User: The target is a DUF86 domain-containing protein: MYDKNKENILDIKEAIEKIFSFTNNISNHEEFHQNQIVFDAVMMNFVVIGEAVSRLTDDFISKNNHIDWIKIKGLRNIIAHDYVGIDVEEIWQIVKNTIPEFNNQINEMLKHF
The starting design is an antibody Fv: VH: QVQLQESGPGLVKPSETLSLTCTVSGFSNGIHMDHWVRQAPGKGLEWLGVIYDYEEPNYNTPFTSRLTISVDTSKNQFSLKLSSVTAADTAVYYCARGTFSGIQHWGQGTLVTVSS VL: EIVLTQSPDFQSVTPKEKVTITCRASQSVSTALHWYQQKPDQSPKLLIKHATTLNSGIPSRFSGSGSGTDFTLTINSLEAEDAATYYCQQDSNEPYTFGQGTKLEIK

Predicted structure:
Amino acid sequence: MYDKNKENILDIKEAIEKIFSFTNNISNHEEFHQNQIVFDAVMMNFVVIGEAVSRLTDDFISKNNHIDWIKIKGLRNIIAHDYVGIDVEEIWQIVKNTIPEFNNQINEMLKHF
Amino acid sequence: QVQLQESGPGLVKPSETLSLTCTVSGFSNGIHMDHWVRQAPGKGLEWLGVIYDYEEPNYNTPFTSRLTISVDTSKNQFSLKLSSVTAADTAVYYCARGTFSGIQHWGQGTLVTVSS
Amino acid sequence: EIVLTQSPDFQSVTPKEKVTITCRASQSVSTALHWYQQKPDQSPKLLIKHATTLNSGIPSRFSGSGSGTDFTLTINSLEAEDAATYYCQQDSNEPYTFGQGTKLEIK
């Protein structure tokens, strides 16, 4: 049985797992910035996450309003603003703090599909 | 070097609309979220709401019926309107800009007094 | 909504002493907890981001610890300039909320 909301949540989960895998051996924002392949791959997966959130129905969003969906959707806009001038330390904080927290919320949500 | 400056009337009559504008100058990279925070005299900080990147604003629960936050990207400004004000809305109003890592940049604050 | 409760509300402290301020969240905020300092007649200033990370330009005598629901701001050797009100703030869940504040005064 096809559920568009569930499929988008699973796409988000996969993108999060990729971010963890790519950053597993990186310890700080300087190492993160020096590894351009990892940096670009993480940034692409932020876009994937933000786009998947934008495809969630309004009803699904309102029923899960404990999650800051507006903040997460904003991940797709990072590239649109100024990729070259990005504050790498702030991006690293998203990887280290925001993404793990969101992963916990996604995992909890997946228990109830 | 991001700088924020609040502007607007310092005195508003009861039942009228409080209107403030924040002008953002300096360069800001990446994701940013624009906040309004207020502080009644001698009291703590009260988060009013946030807006960013053309998304719907989100408001603190007591303010959902009275508060409007909007953006004018052509002027690098975001605004606050609080309708039906009372003396309880007398406060210093801060505009602020943050990221996912808290709120890094704050305006100097502007006192708005609600009095007849 | 997530309520942040700080302790103590007020503390009178001697310079060079260690100061500990706590923040308890009504539900888990993971590490999405930030600390601010506000000196009299000034705007708040970000001290600690994500519970433990010292913001750029903040003296190393400040530190933060905790995750989930229990958080601590520590000032290891209080300076006179640290007289201020301190706030915790969460951005895990909307609405974002501040603690009620902890005022530190110097004896």
How does it sit on the target?

Model: It lies across helices and adjoining loops. Numbered sequentially along each chain, heavy Phe100 and Tyr52 both rest against target Lys71, while heavy Thr99 and Ser101 hydrogen-bond to target Glu90. The light chain reaches from target His66 and Asp68 to the helical Gln93, Asn97 and Glu101. All structures here are models, and the binding effects are predicted from them rather than measured.

User: What happens with heavy Asp53 to Glu?

Model: This CDR-H2 aspartate only grazes target Asn77 and His81. The change is computed to be neutral, so the parent sequence stays. Glu53 hydrogen-bonds to His81, but heavy Asn29 loses its bond to target Gly85 and heavy Met33 leaves target Lys71, which may cancel the benefit.

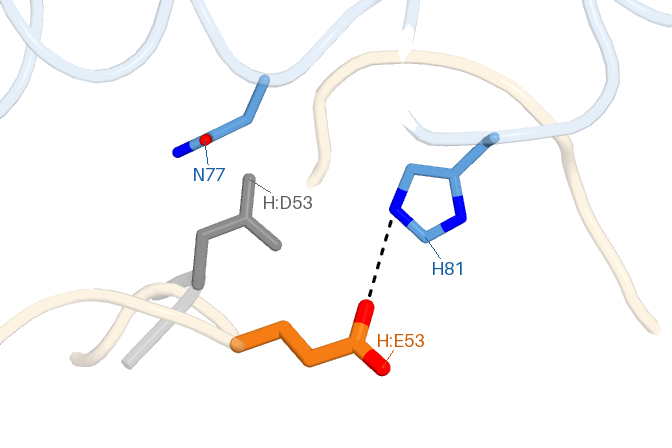
Heavy Asp53 (gray) to Glu (orange), with target Asn77 and His81 (blue). Only one of the repeated predictions is pictured each time, with dashes for its possible hydrogen bonds; the text follows the consensus of the predictions, so the two can differ.

User: And heavy Phe100 to Leu?

Model: The CDR-H3 ring nestles among target Lys71, Leu75, Ile94 and Thr98. Leucine brings a large predicted loss, and the antibody cannot be placed reliably. Hydrophobicity alone seems insufficient; this patch probably needs the broad, flat ring.

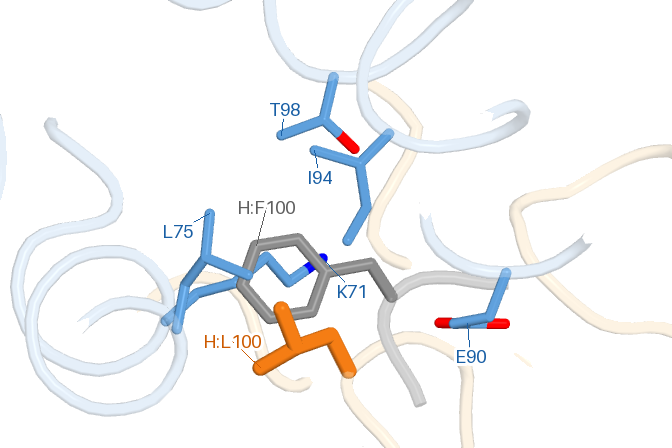
Heavy Phe100 to Leu, with target Lys71, Leu75, Ile94 and Thr98.

User: What about light Thr31 to Leu?

Model: Thr31, in CDR-L1, hydrogen-bonds to target Asn97. Replacing it is expected to hurt. Leucine merely brushes Asn97, and although light His50 picks up a bond to that residue, it apparently cannot make up for the missing hydroxyl.

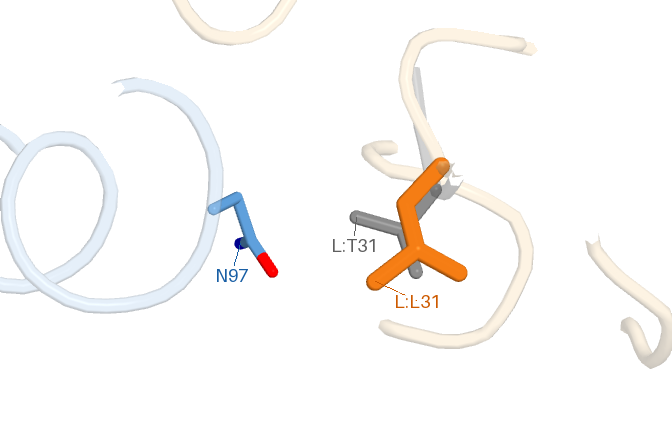
Light Thr31 to Leu, with target Asn97.

User: Heavy Ile31 to Asn together with light His50 to Gln?

Model: Ile31 in CDR-H1 leans on target Ile78, and His50 in CDR-L2 lies against target Gln93 and Asn97. The pair is computed to be strongly unfavorable. No dependable complex emerges; lost packing is plausible, but either change could be responsible.

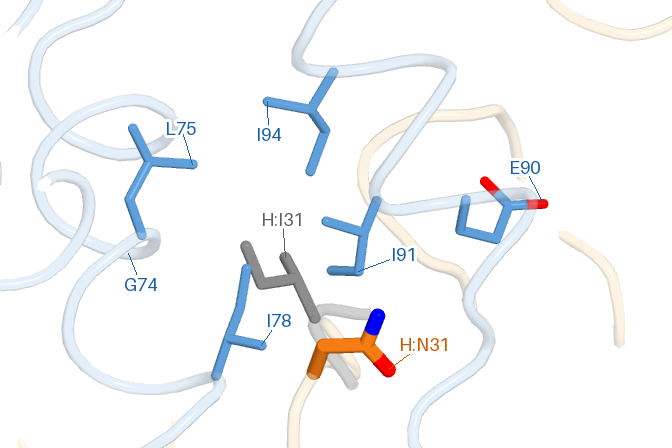
Heavy Ile31 to Asn, with target Leu75, Ile78 and Ile94.

User: Heavy Asn29 to Leu?

Model: This CDR-H1 asparagine sits against target Gly85 and hydrogen-bonds to its backbone. The predicted loss is large, with the binding geometry left uncertain. Leucine's side chain cannot form hydrogen bonds, so it likely deprives that loop backbone of a polar partner.

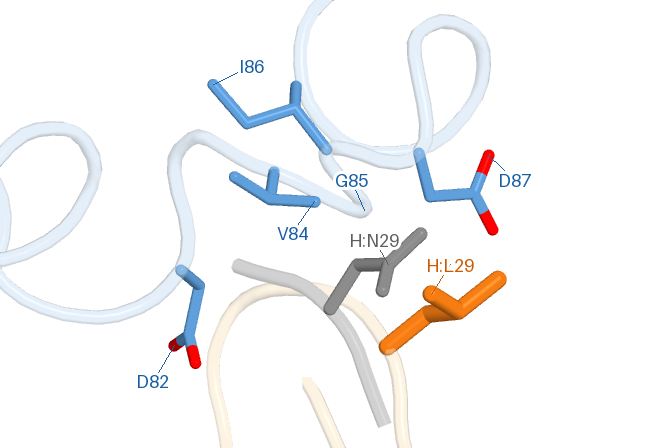
Heavy Asn29 to Leu, with target Asp82, Gly85 and Asp87.

User: How about heavy Tyr52 to Met plus heavy Phe100 to Asp?

Model: Tyr52 in CDR-H2 covers target Ile70, Lys71 and Gly74, bonding to the Gly74 backbone, while Phe100 occupies the patch around target Leu75 and Ile94. This variant is expected to hurt badly and yields no trustworthy arrangement. Losing aromatic packing is the likely cause, though the pair cannot separate each ring's contribution.

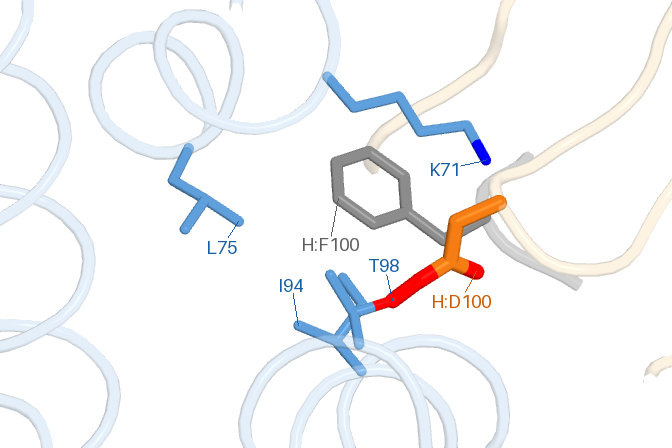
Heavy Phe100 to Asp, with target Lys71, Leu75, Ile94 and Thr98.

User: Light Ala32 to Tyr?

Model: Ala32 in CDR-L1 has no consistent contact with the target. Tyrosine is computed to be highly unfavorable. There is no reliable structure to explain why, but a bulky ring may not fit so close to the interface.

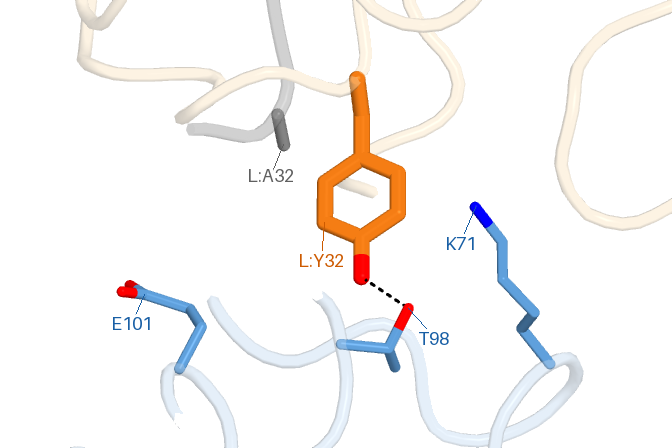
Light Ala32 to Tyr, with target Lys71, Thr98 and Glu101.

User: Heavy Phe27 to Tyr?

Model: Phe27 in CDR-H1 makes no lasting target contact. Neither gain nor loss is predicted. Tyrosine also stays unengaged, so its hydroxyl presumably finds no partner on the target.

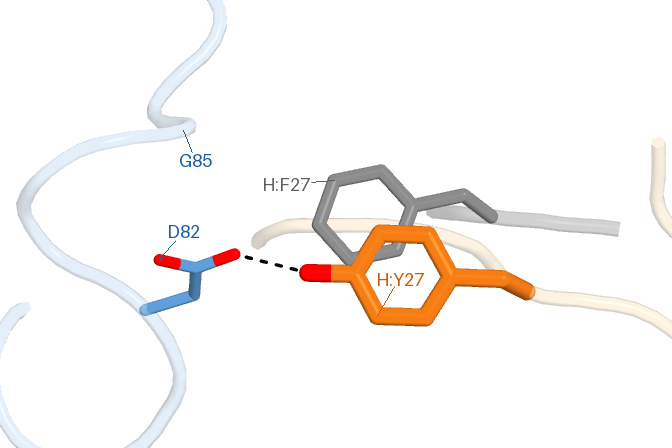
Heavy Phe27 to Tyr, with target Asp82 and Gly85.

User: What does heavy Phe100 to Asp do alone?

Model: It replaces the ring that meets target Lys71, Leu75, Ile94 and Thr98. The result is a large predicted loss, with no settled placement. As with leucine, the ring's shape is gone, and burying a charge probably adds a penalty. This change could account for the earlier pair's result, leaving the effect of heavy Met52 unknown.

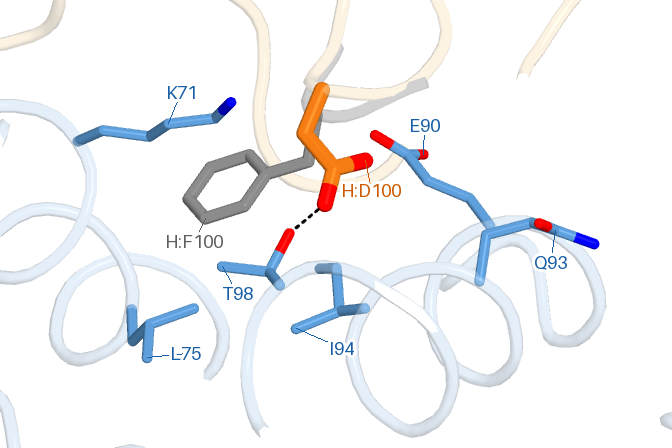
Heavy Phe100 to Asp, with target Lys71, Leu75, Glu90 and Ile94.

User: Heavy Gly30 to Ser with light Ser30 to Tyr?

Model: Heavy Gly30 in CDR-H1 has no regular target partner; light Ser30 in CDR-L1 touches target Glu101. Together the changes give a predicted gain, and both enter the parent sequence. The new heavy serine meets target Asp87, the tyrosine spans target Glu101 and Asn104, and light Asn93 settles against target His66. Broader coverage probably helps, though neither change can be credited alone.

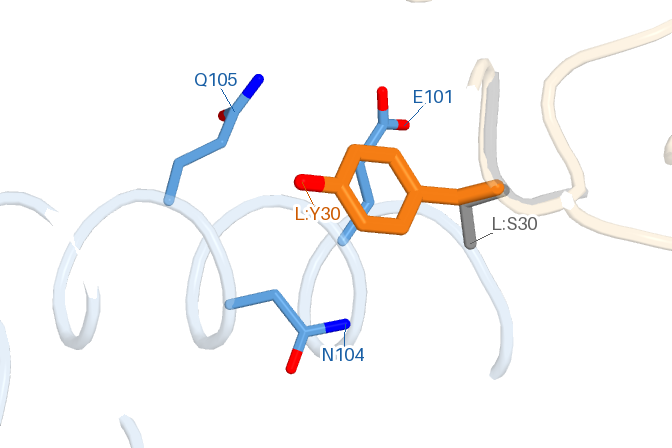
Light Ser30 to Tyr, with target Glu101, Asn104 and Gln105.

User: Light Glu94 to Leu?

Model: Glu94 in CDR-L3 lies against target Asp68, acid beside acid. Leucine is expected to help greatly and joins the parent sequence. It packs against target His66 and Asp68, with a backbone-to-backbone hydrogen bond to His66. Heavy Asn58 gains a bond to Asp68, while heavy Thr99 loses its packing against target Glu90. Removing charge repulsion while keeping contact is the likely explanation.

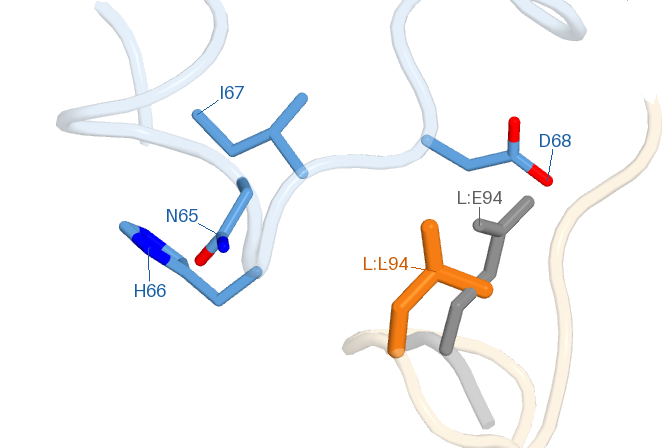
Light Glu94 to Leu, with target His66 and Asp68.

User: How does heavy Asp53 to Glu fare on this parent sequence?

Model: Here Asp53 has no persistent target contact. Predicted binding is essentially unchanged, and the change is not kept. Glutamate does not engage the target either, and a new bond from light Tyr96 to target Lys71 brings no evident advantage.

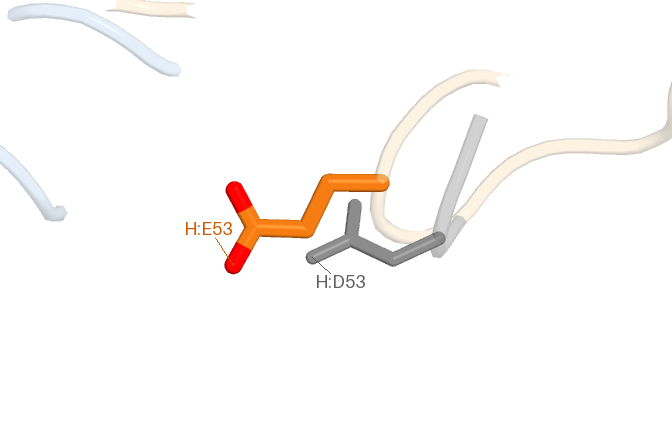
Heavy Asp53 to Glu, with no target residue near enough to draw.

User: Heavy Ile31 to Phe with light Ser92 to Met?

Model: Ile31 touches target Ile78. Ser92 in CDR-L3 hydrogen-bonds to target Glu101 and, through its backbone, to target Gln105. The combination is computed to be neutral, so neither is carried forward. Phe31 contacts target Gly74 instead, while Met92 packs against Glu101 and Gln105, keeping only the backbone bond. Glu101 gains bonds from light Thr31 and the light Ala32 backbone but loses contact with light Tyr30. These trades may simply balance.

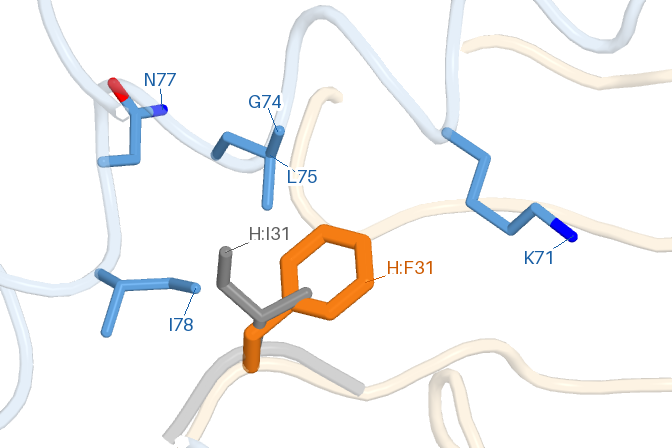
Heavy Ile31 to Phe, with target Gly74, Leu75 and Ile78.

User: Light Thr53 to Val?

Model: Thr53 in CDR-L2 skims target Gln93. Valine is expected to make little difference, and the parent sequence stands. Its contact is equally faint, suggesting the hydroxyl contributes little.

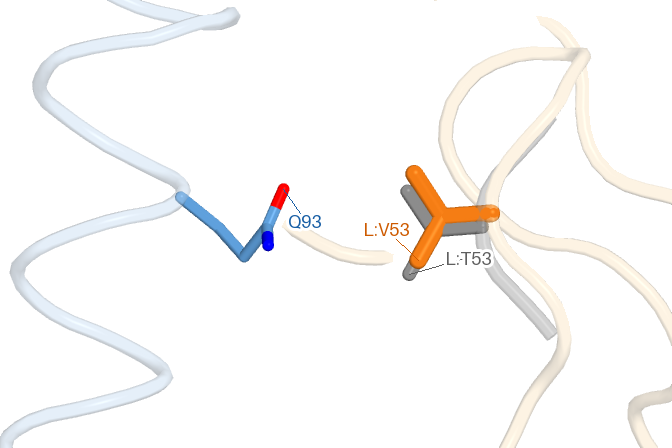
Light Thr53 to Val, with target Gln93.

User: Heavy Pro57 to Thr?

Model: Pro57 in CDR-H2 has no stable contact with the target. The change is computed to be favorable and is kept. Threonine itself hardly reaches target Ile70, but heavy Glu56 takes over packing there from heavy Glu55, heavy Tyr52 meets target Asp68, and heavy Ile31 meets target Leu75. Glu55 loses its salt bridge to target Lys73, and heavy Asn58 its bond to Asp68. Removing proline's backbone constraint may let the loop seat better.

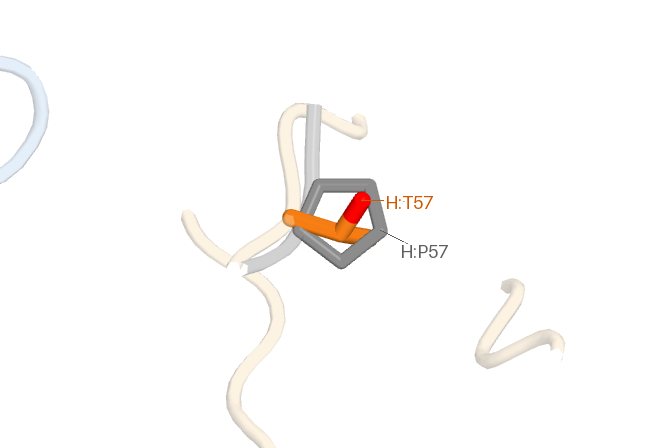
Heavy Pro57 to Thr, with no target residue near enough to draw.

User: Which design comes out best, and what does this target want?

Model: The best carries heavy Ser30 and Thr57 with light Tyr30 and Leu94, for a large predicted gain over the start and a confidently modelled interface.
Its sequence is: VH: QVQLQESGPGLVKPSETLSLTCTVSGFSNSIHMDHWVRQAPGKGLEWLGVIYDYEETNYNTPFTSRLTISVDTSKNQFSLKLSSVTAADTAVYYCARGTFSGIQHWGQGTLVTVSS VL: EIVLTQSPDFQSVTPKEKVTITCRASQSVYTALHWYQQKPDQSPKLLIKHATTLNSGIPSRFSGSGSGTDFTLTINSLEAEDAATYYCQQDSNLPYTFGQGTKLEIK

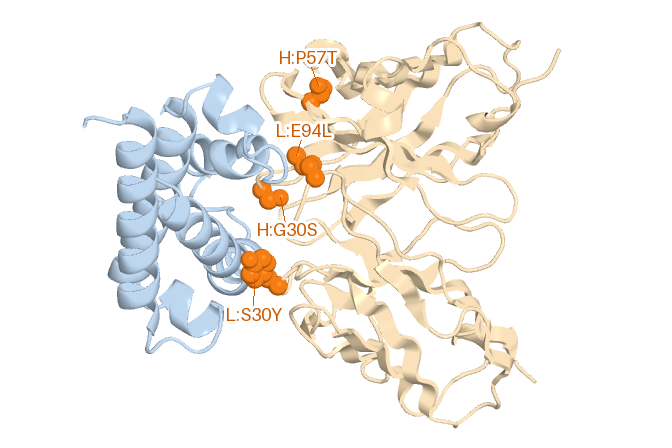
The final complex, with the target pale blue, the binder pale orange and the changed side chains as orange spheres.

The predictions favor an aromatic ring at heavy 100 against target Lys71, Leu75, Ile94 and Thr98. Around it, they favor hydrogen-bonding side chains: heavy Asn29 for the target backbone at Asp82 and Gly85, and light Thr31 for target Asn97. Beside target Asp68, light 94 does much better with uncharged leucine than with an acid. Threonine is preferred to proline at heavy 57, and heavy Ser30 with light Tyr30 is favored as a pair. Heavy Ile31, heavy Tyr52 and light His50 supply further packing, though no variant isolates their importance.

The predictions argue against leucine or aspartate at heavy 100, leucine in place of the polar groups at heavy 29 and light 31, and a bulky ring at light 32.